The surface of ClpS that the binder covered was a largely hydrophobic patch, formed by two helical stretches and their adjoining loops and edged with charged side chains. The target was this ATP-dependent Clp protease adapter from Sinorhizobium, and the binder was a 93-residue minibinder. All structures and binding effects described here were inferred by computation, not observed in experiments.

Target sequence: MSDNDAAAKPKIKTKPKLERPRLYKVMLVNDDYTPREFVVMVLKAVFHMSEETGYRVMMTAHKLGTSVVVVCARDIAESKAKEATELGKEAGFPLLFTTEPEE

Starting binder sequence: SNKYKKFSIKEFEKILKIIKKLVELLGNNPVAKFVFKFLSFLVEIAKNEPEKREELTNLFIEVAKKFLKKVEKRYKLSKEAQKLIDKLKEEIK

The binder met the target with its second and third helices. From the second, F34, F38 and F41 lay across the region around target M41, with K37 alongside, while V31 and V35 reached toward target E90. From the third, L59, V63, K66 and K70 lined the target segment from K89 to F93, and R74 formed a salt bridge with target E90. Each mutant was made from the running best, initially the starting design, and compared with it.

The first mutant changed K to R at position 66, in the binder's third helix, where the lysine had rested against target G92. The predicted affinity declined from that of the running best, and the change was dropped. The mutant could not be placed on the target with confidence, leaving no new contacts to interpret. Arginine keeps the positive charge but ends in a broader group, which may have been harder to accommodate beside this loop.

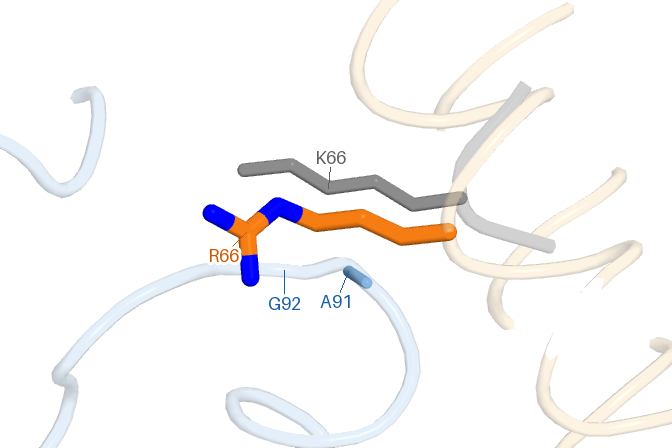
K to R at binder position 66 near target A91 and G92, with the old side chain in gray, the new one in orange and target residues in blue. Each close-up shows one of several predicted models, with close polar atoms joined by dashes; the text counts only contacts that most of the models share.

Next came F to Y at position 41, in the second helix, where the phenylalanine had touched target E37 and M41. This variant was predicted to bind about as well as the running best, which stayed in place. The tyrosine kept the contact with E37 but not with M41. The position probably lay at the rim of the interface, where an added hydroxyl could remain exposed to water.

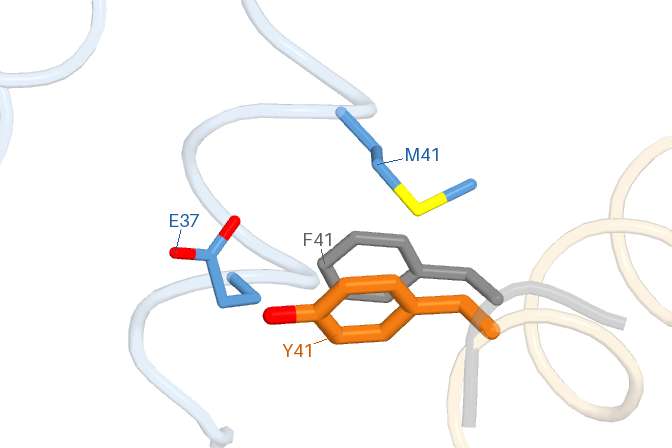
F to Y at binder position 41, with target E37 and M41.

Another mutant changed F to L at position 7, a binder loop residue with no steady contact with the target. The prediction was a probable improvement in binding, and this became the running best. The leucine did not engage the target either, although binder V63 gained a contact with target F93. A small adjustment in how the binder's helices settled could account for that, but the contacts offered no direct explanation.

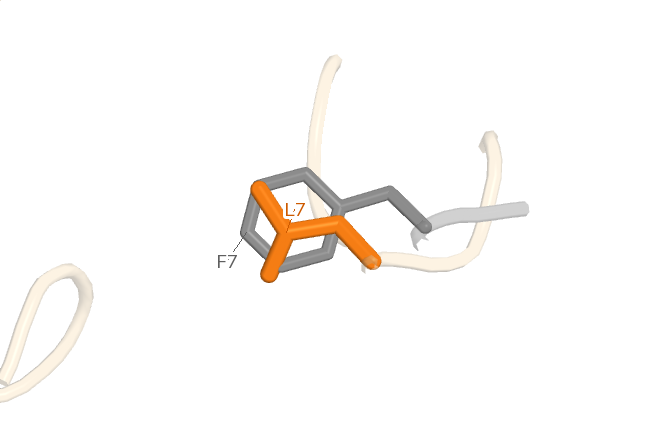
F to L at binder position 7, with no target residue close enough to be drawn.

With L7 carried forward, the next change was F to I at position 34. This phenylalanine, in the second helix, had nestled among target F38, M41, V42, A45 and L87. The change was predicted to hurt binding badly and was discarded. No reliable bound arrangement emerged. Isoleucine is hydrophobic too, but it is smaller and branches close to the backbone, so it probably could not fill the space occupied by a flat ring.

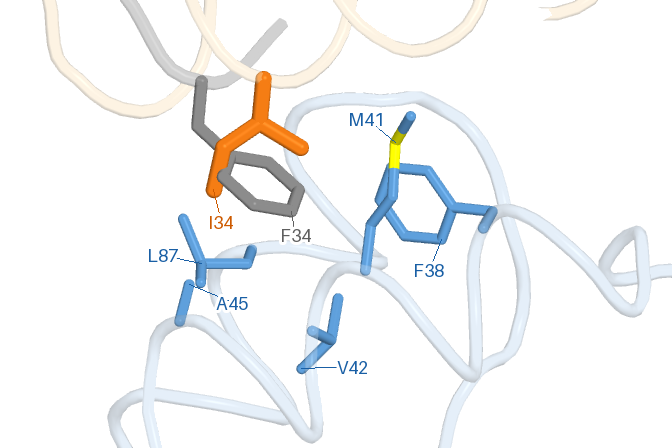
F to I at binder position 34, with target F38, M41, V42, A45 and L87.

The same site then received F to V at position 34, again replacing the ring that lay among the target's hydrophobic side chains. After this change, the computed affinity was far lower, and the running best kept its phenylalanine. The binder's placement was again uncertain. Valine is shorter still than isoleucine, and the two results together suggested that hydrophobic character was not enough without the right size and shape.

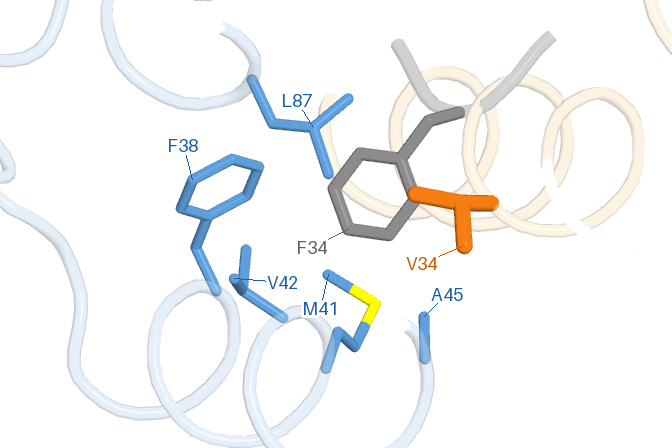
F to V at binder position 34, with target F38, M41, V42, A45 and L87.

In the third helix, a mutant changed K to L at position 70, where the lysine had lain against target K89 and E90. Carrying leucine, the binder was expected to bind far worse than the running best, so the lysine stayed. The modelling found no dependable position for this mutant on the target. Leucine lacks both the reach and the charged tip of lysine, and likely made a poor partner for this polar edge.

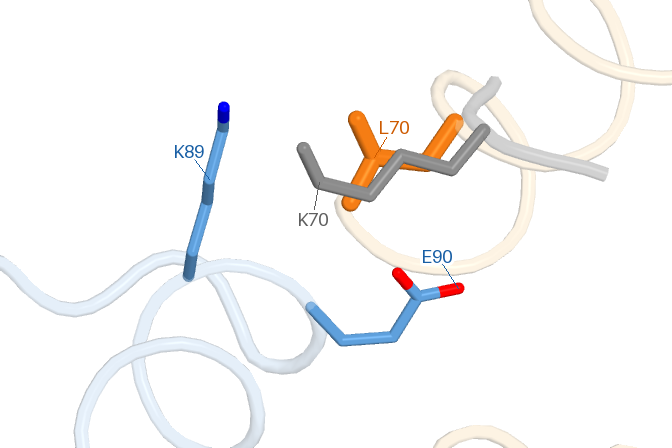
K to L at binder position 70, with target K89 and E90.

The next change was K to E at position 66, replacing the lysine beside target G92 with a side chain of opposite charge. The predicted affinity showed a large improvement, and the mutant became the running best. The glutamate touched target A91 as well as G92. Binder K70 gained a hydrogen bond to the backbone of target K89, while binder V35 lost its contact with A91. Positions 66 and 70 are about one helical turn apart, so the glutamate may have steadied K70 where another positive charge had repelled it.

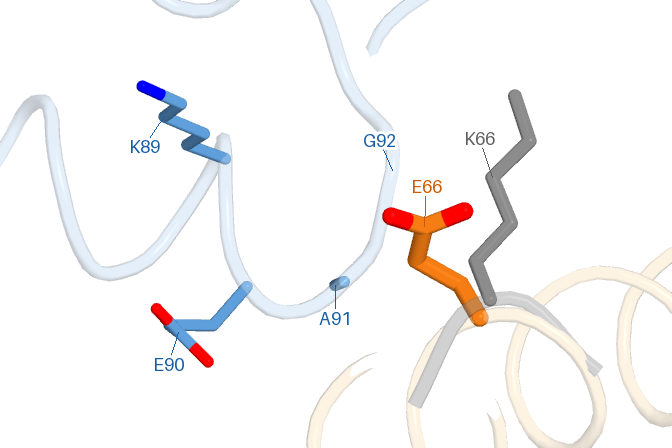
K to E at binder position 66, with target K89, E90, A91 and G92.

From this design, now holding L7 and E66, came E to R at position 66. The glutamate had been in contact with target A91 and G92. The variant was predicted to bind far less avidly than the running best and was set aside. Arginine touched only G92, and binder V63 also lost A91, although binder V35 picked up A91 and binder F41 touched target M41. As with the earlier arginine mutant, the result suggested that a long, positive side chain suited this site poorly.

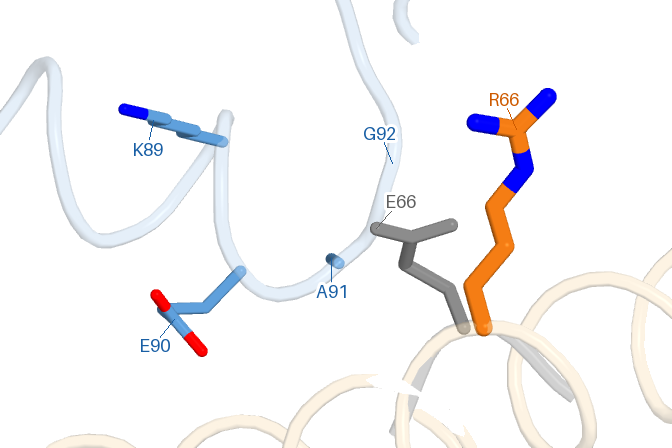
E to R at binder position 66, with target K89, E90, A91 and G92.

In the binder's first helix, a mutant changed F to L at position 12, where the phenylalanine had made no lasting contact with the target. The computed verdict was a probable impairment of binding, and the change was not kept. The leucine also stayed clear of the target, so interface contacts did not explain the result. The larger ring may have supported the binder's own fold.

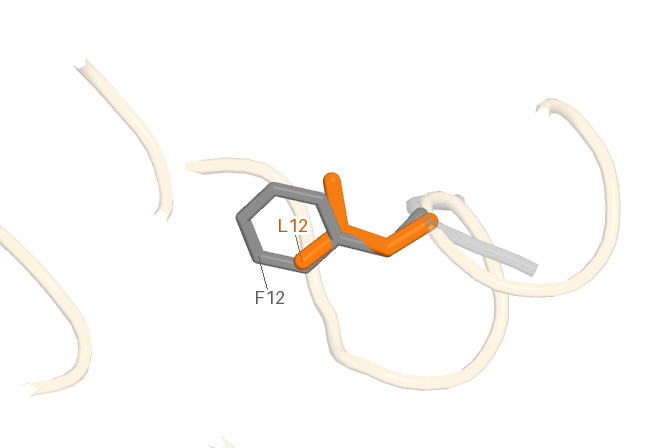
F to L at binder position 12, with no target residue near enough to be shown.

Then came K to E at position 37, in the second helix, where the lysine had leaned on target M41. This change was predicted to make little difference to binding, and the running best stood. The glutamate only grazed M41. Since reversing the charge and loosening the contact had so little effect, this position was probably peripheral.

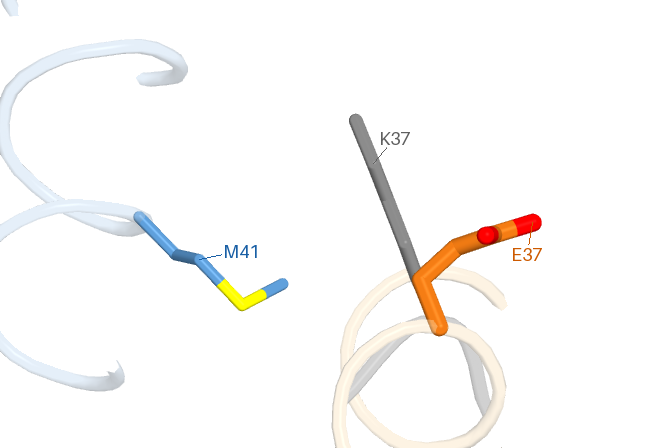
K to E at binder position 37, with target M41.

Nearby, a mutant changed V to K at position 35, where the valine had sat against target E90. After this change, the predicted affinity was much lower, and the mutant was abandoned. Its docking was too uncertain to reveal new contacts. A lysine near a glutamate might seem attractive, but the valine had probably been lying against nonpolar parts of the target, in a sheltered spot where a charge would be costly to bury.

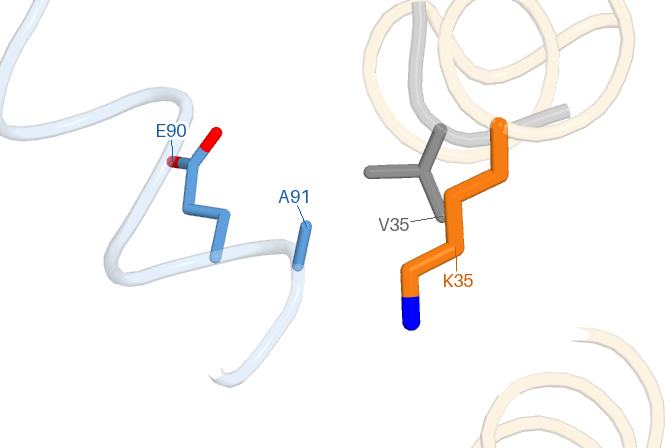
V to K at binder position 35, with target E90 and A91.

The following mutant changed K to Q at position 70. In the running best, this lysine donated a hydrogen bond to the backbone of target K89 and touched target E90. With glutamine, the binder was modelled as binding worse, so K70 was retained. The glutamine kept the E90 contact but lost the hydrogen bond. Like the leucine tried earlier, it is shorter than lysine and uncharged, which suggested that the site favored a long, positively charged donor.

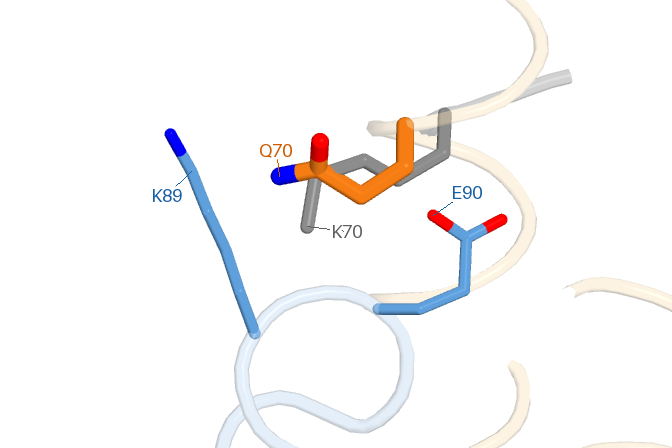
K to Q at binder position 70, with target K89 and E90.

Back in the second helix, the change was V to Y at position 31, where the valine had fitted against target L87 and E90. The predicted affinity fell steeply from that of the running best, and the valine stayed. The tyrosine touched E90 and hydrogen-bonded to its backbone, but no longer met L87. Binder F38 left target P35 and F93 and picked up target E37, binder F41 reached target M41 and E51, and binder V35 lost E90. The bulky ring seemed to have shifted the whole helix, at a cost that the new hydrogen bond could not repay.

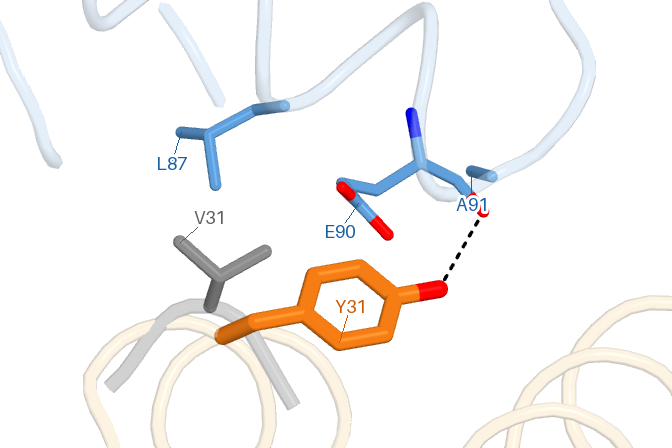
V to Y at binder position 31, with target L87, E90 and A91.

Another mutant changed E to L at position 66, removing the glutamate that lay against target A91 and G92. This variant was expected to bind far less avidly than the running best and was not carried forward. Leucine touched only A91. Binder K70 formed a salt bridge with target E90 and binder F41 touched target M41, but binder V35 lost E90 and binder V63 lost target F93. Since a neutral side chain also fell well short, the glutamate's advantage likely came from its own charge or shape, beyond simply removing a positive charge.

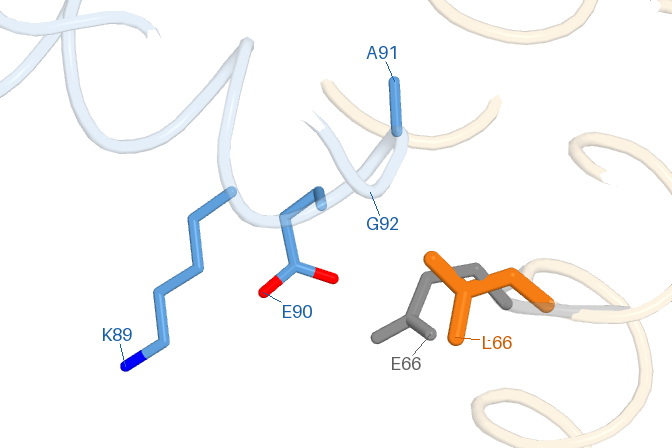
E to L at binder position 66, with target K89, E90, A91 and G92.

The next change was V to I at position 35, where the binder's valine had been touching target E90. The prediction was a probable gain in affinity, and this mutant became the running best. Isoleucine kept the E90 contact and also reached target A91. It preserves valine's branched, nonpolar character while adding one carbon, which probably filled a small gap without bringing in a charge as lysine had.

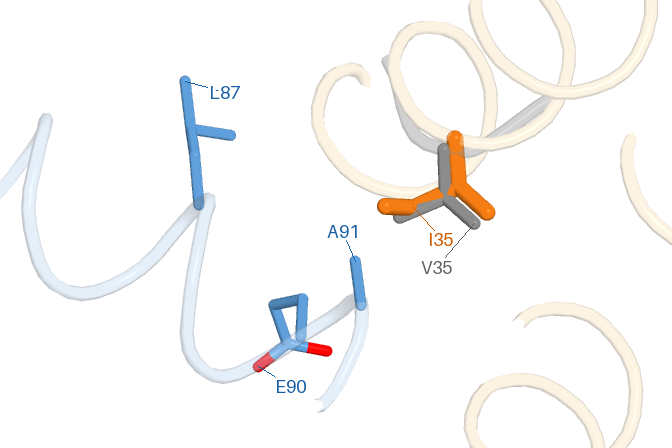
V to I at binder position 35, with target L87, E90 and A91.

With L7, I35 and E66 in place, a mutant changed F to M at position 38. This second-helix phenylalanine had been surrounded by the target's P35, F38, M41 and F93. The change was predicted to hurt binding severely and was discarded. No trustworthy model of the complex resulted. Methionine is nonpolar but narrow and flexible, and probably could not replace a rigid ring lying among the target's proline and aromatic side chains.

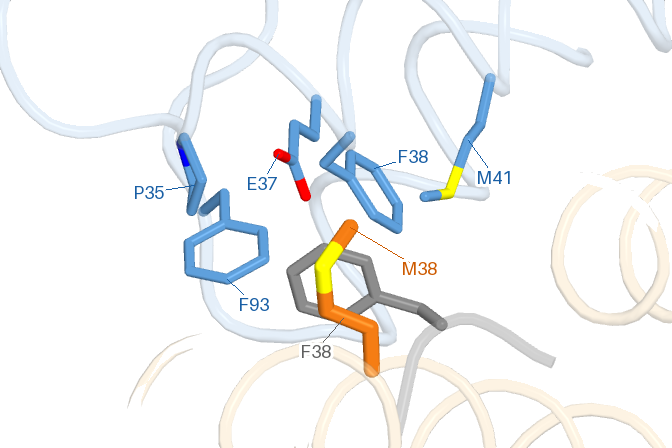
F to M at binder position 38, with target P35, E37, F38, M41 and F93.

A further mutant changed F to Y at position 34, where the binder's ring had remained among target F38, M41, V42, A45 and L87. After this change, the computed affinity was far lower, and the running best was unchanged. The mutant's position on the target could not be established with confidence. Tyrosine keeps the ring, but its hydroxyl would probably have been crowded and short of a partner among these nonpolar residues. Together with the isoleucine and valine results, this pointed to a site closely fitted to phenylalanine.

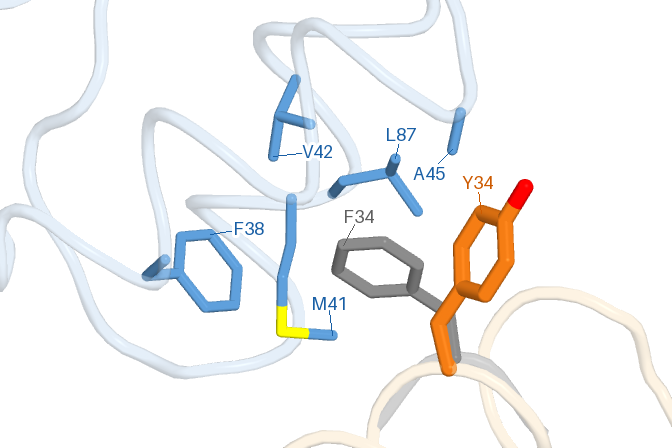
F to Y at binder position 34, with the mutant laid onto the earlier design's pose beside target F38, M41, V42, A45 and L87.

The best design overall carried three changes: F to L at position 7, V to I at position 35 and K to E at position 66. It was predicted to bind far better than the starting design, and its interface was modelled with confidence.

Final binder sequence: SNKYKKLSIKEFEKILKIIKKLVELLGNNPVAKFIFKFLSFLVEIAKNEPEKREELTNLFIEVAKEFLKKVEKRYKLSKEAQKLIDKLKEEIK

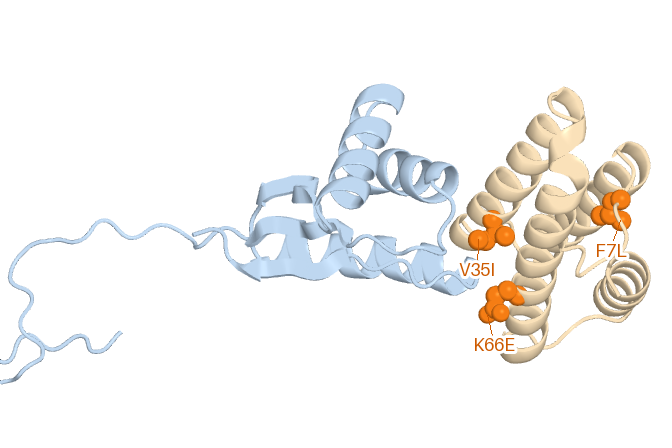
The whole final complex, with the target in pale blue, the binder in pale orange and the side chains that differ from the start as orange spheres.

For this target, the predictions favored a hydrophobic center built on two binder phenylalanines, F34 against target F38, M41, V42, A45 and L87, and F38 against target P35, F38, M41 and F93. Beside them, they favored compact nonpolar side chains, with valine at binder position 31 and isoleucine at 35. Along the target's K89 to F93 segment, they favored glutamate at binder position 66 and lysine at 70, where it could reach the backbone of target K89. Binder L59 and V63 covered target F93 and binder R74 paired with target E90, although these positions were never varied. Binder positions 37 and 41 tolerated the changes tried, and away from the interface the predictions preferred leucine at 7 and phenylalanine at 12.

The predictions argued against smaller aliphatic side chains or an added hydroxyl at binder position 34, methionine at 38, a bulky ring at 31, lysine at 35, a positive charge or leucine at 66, and shorter, uncharged replacements for the lysine at 70.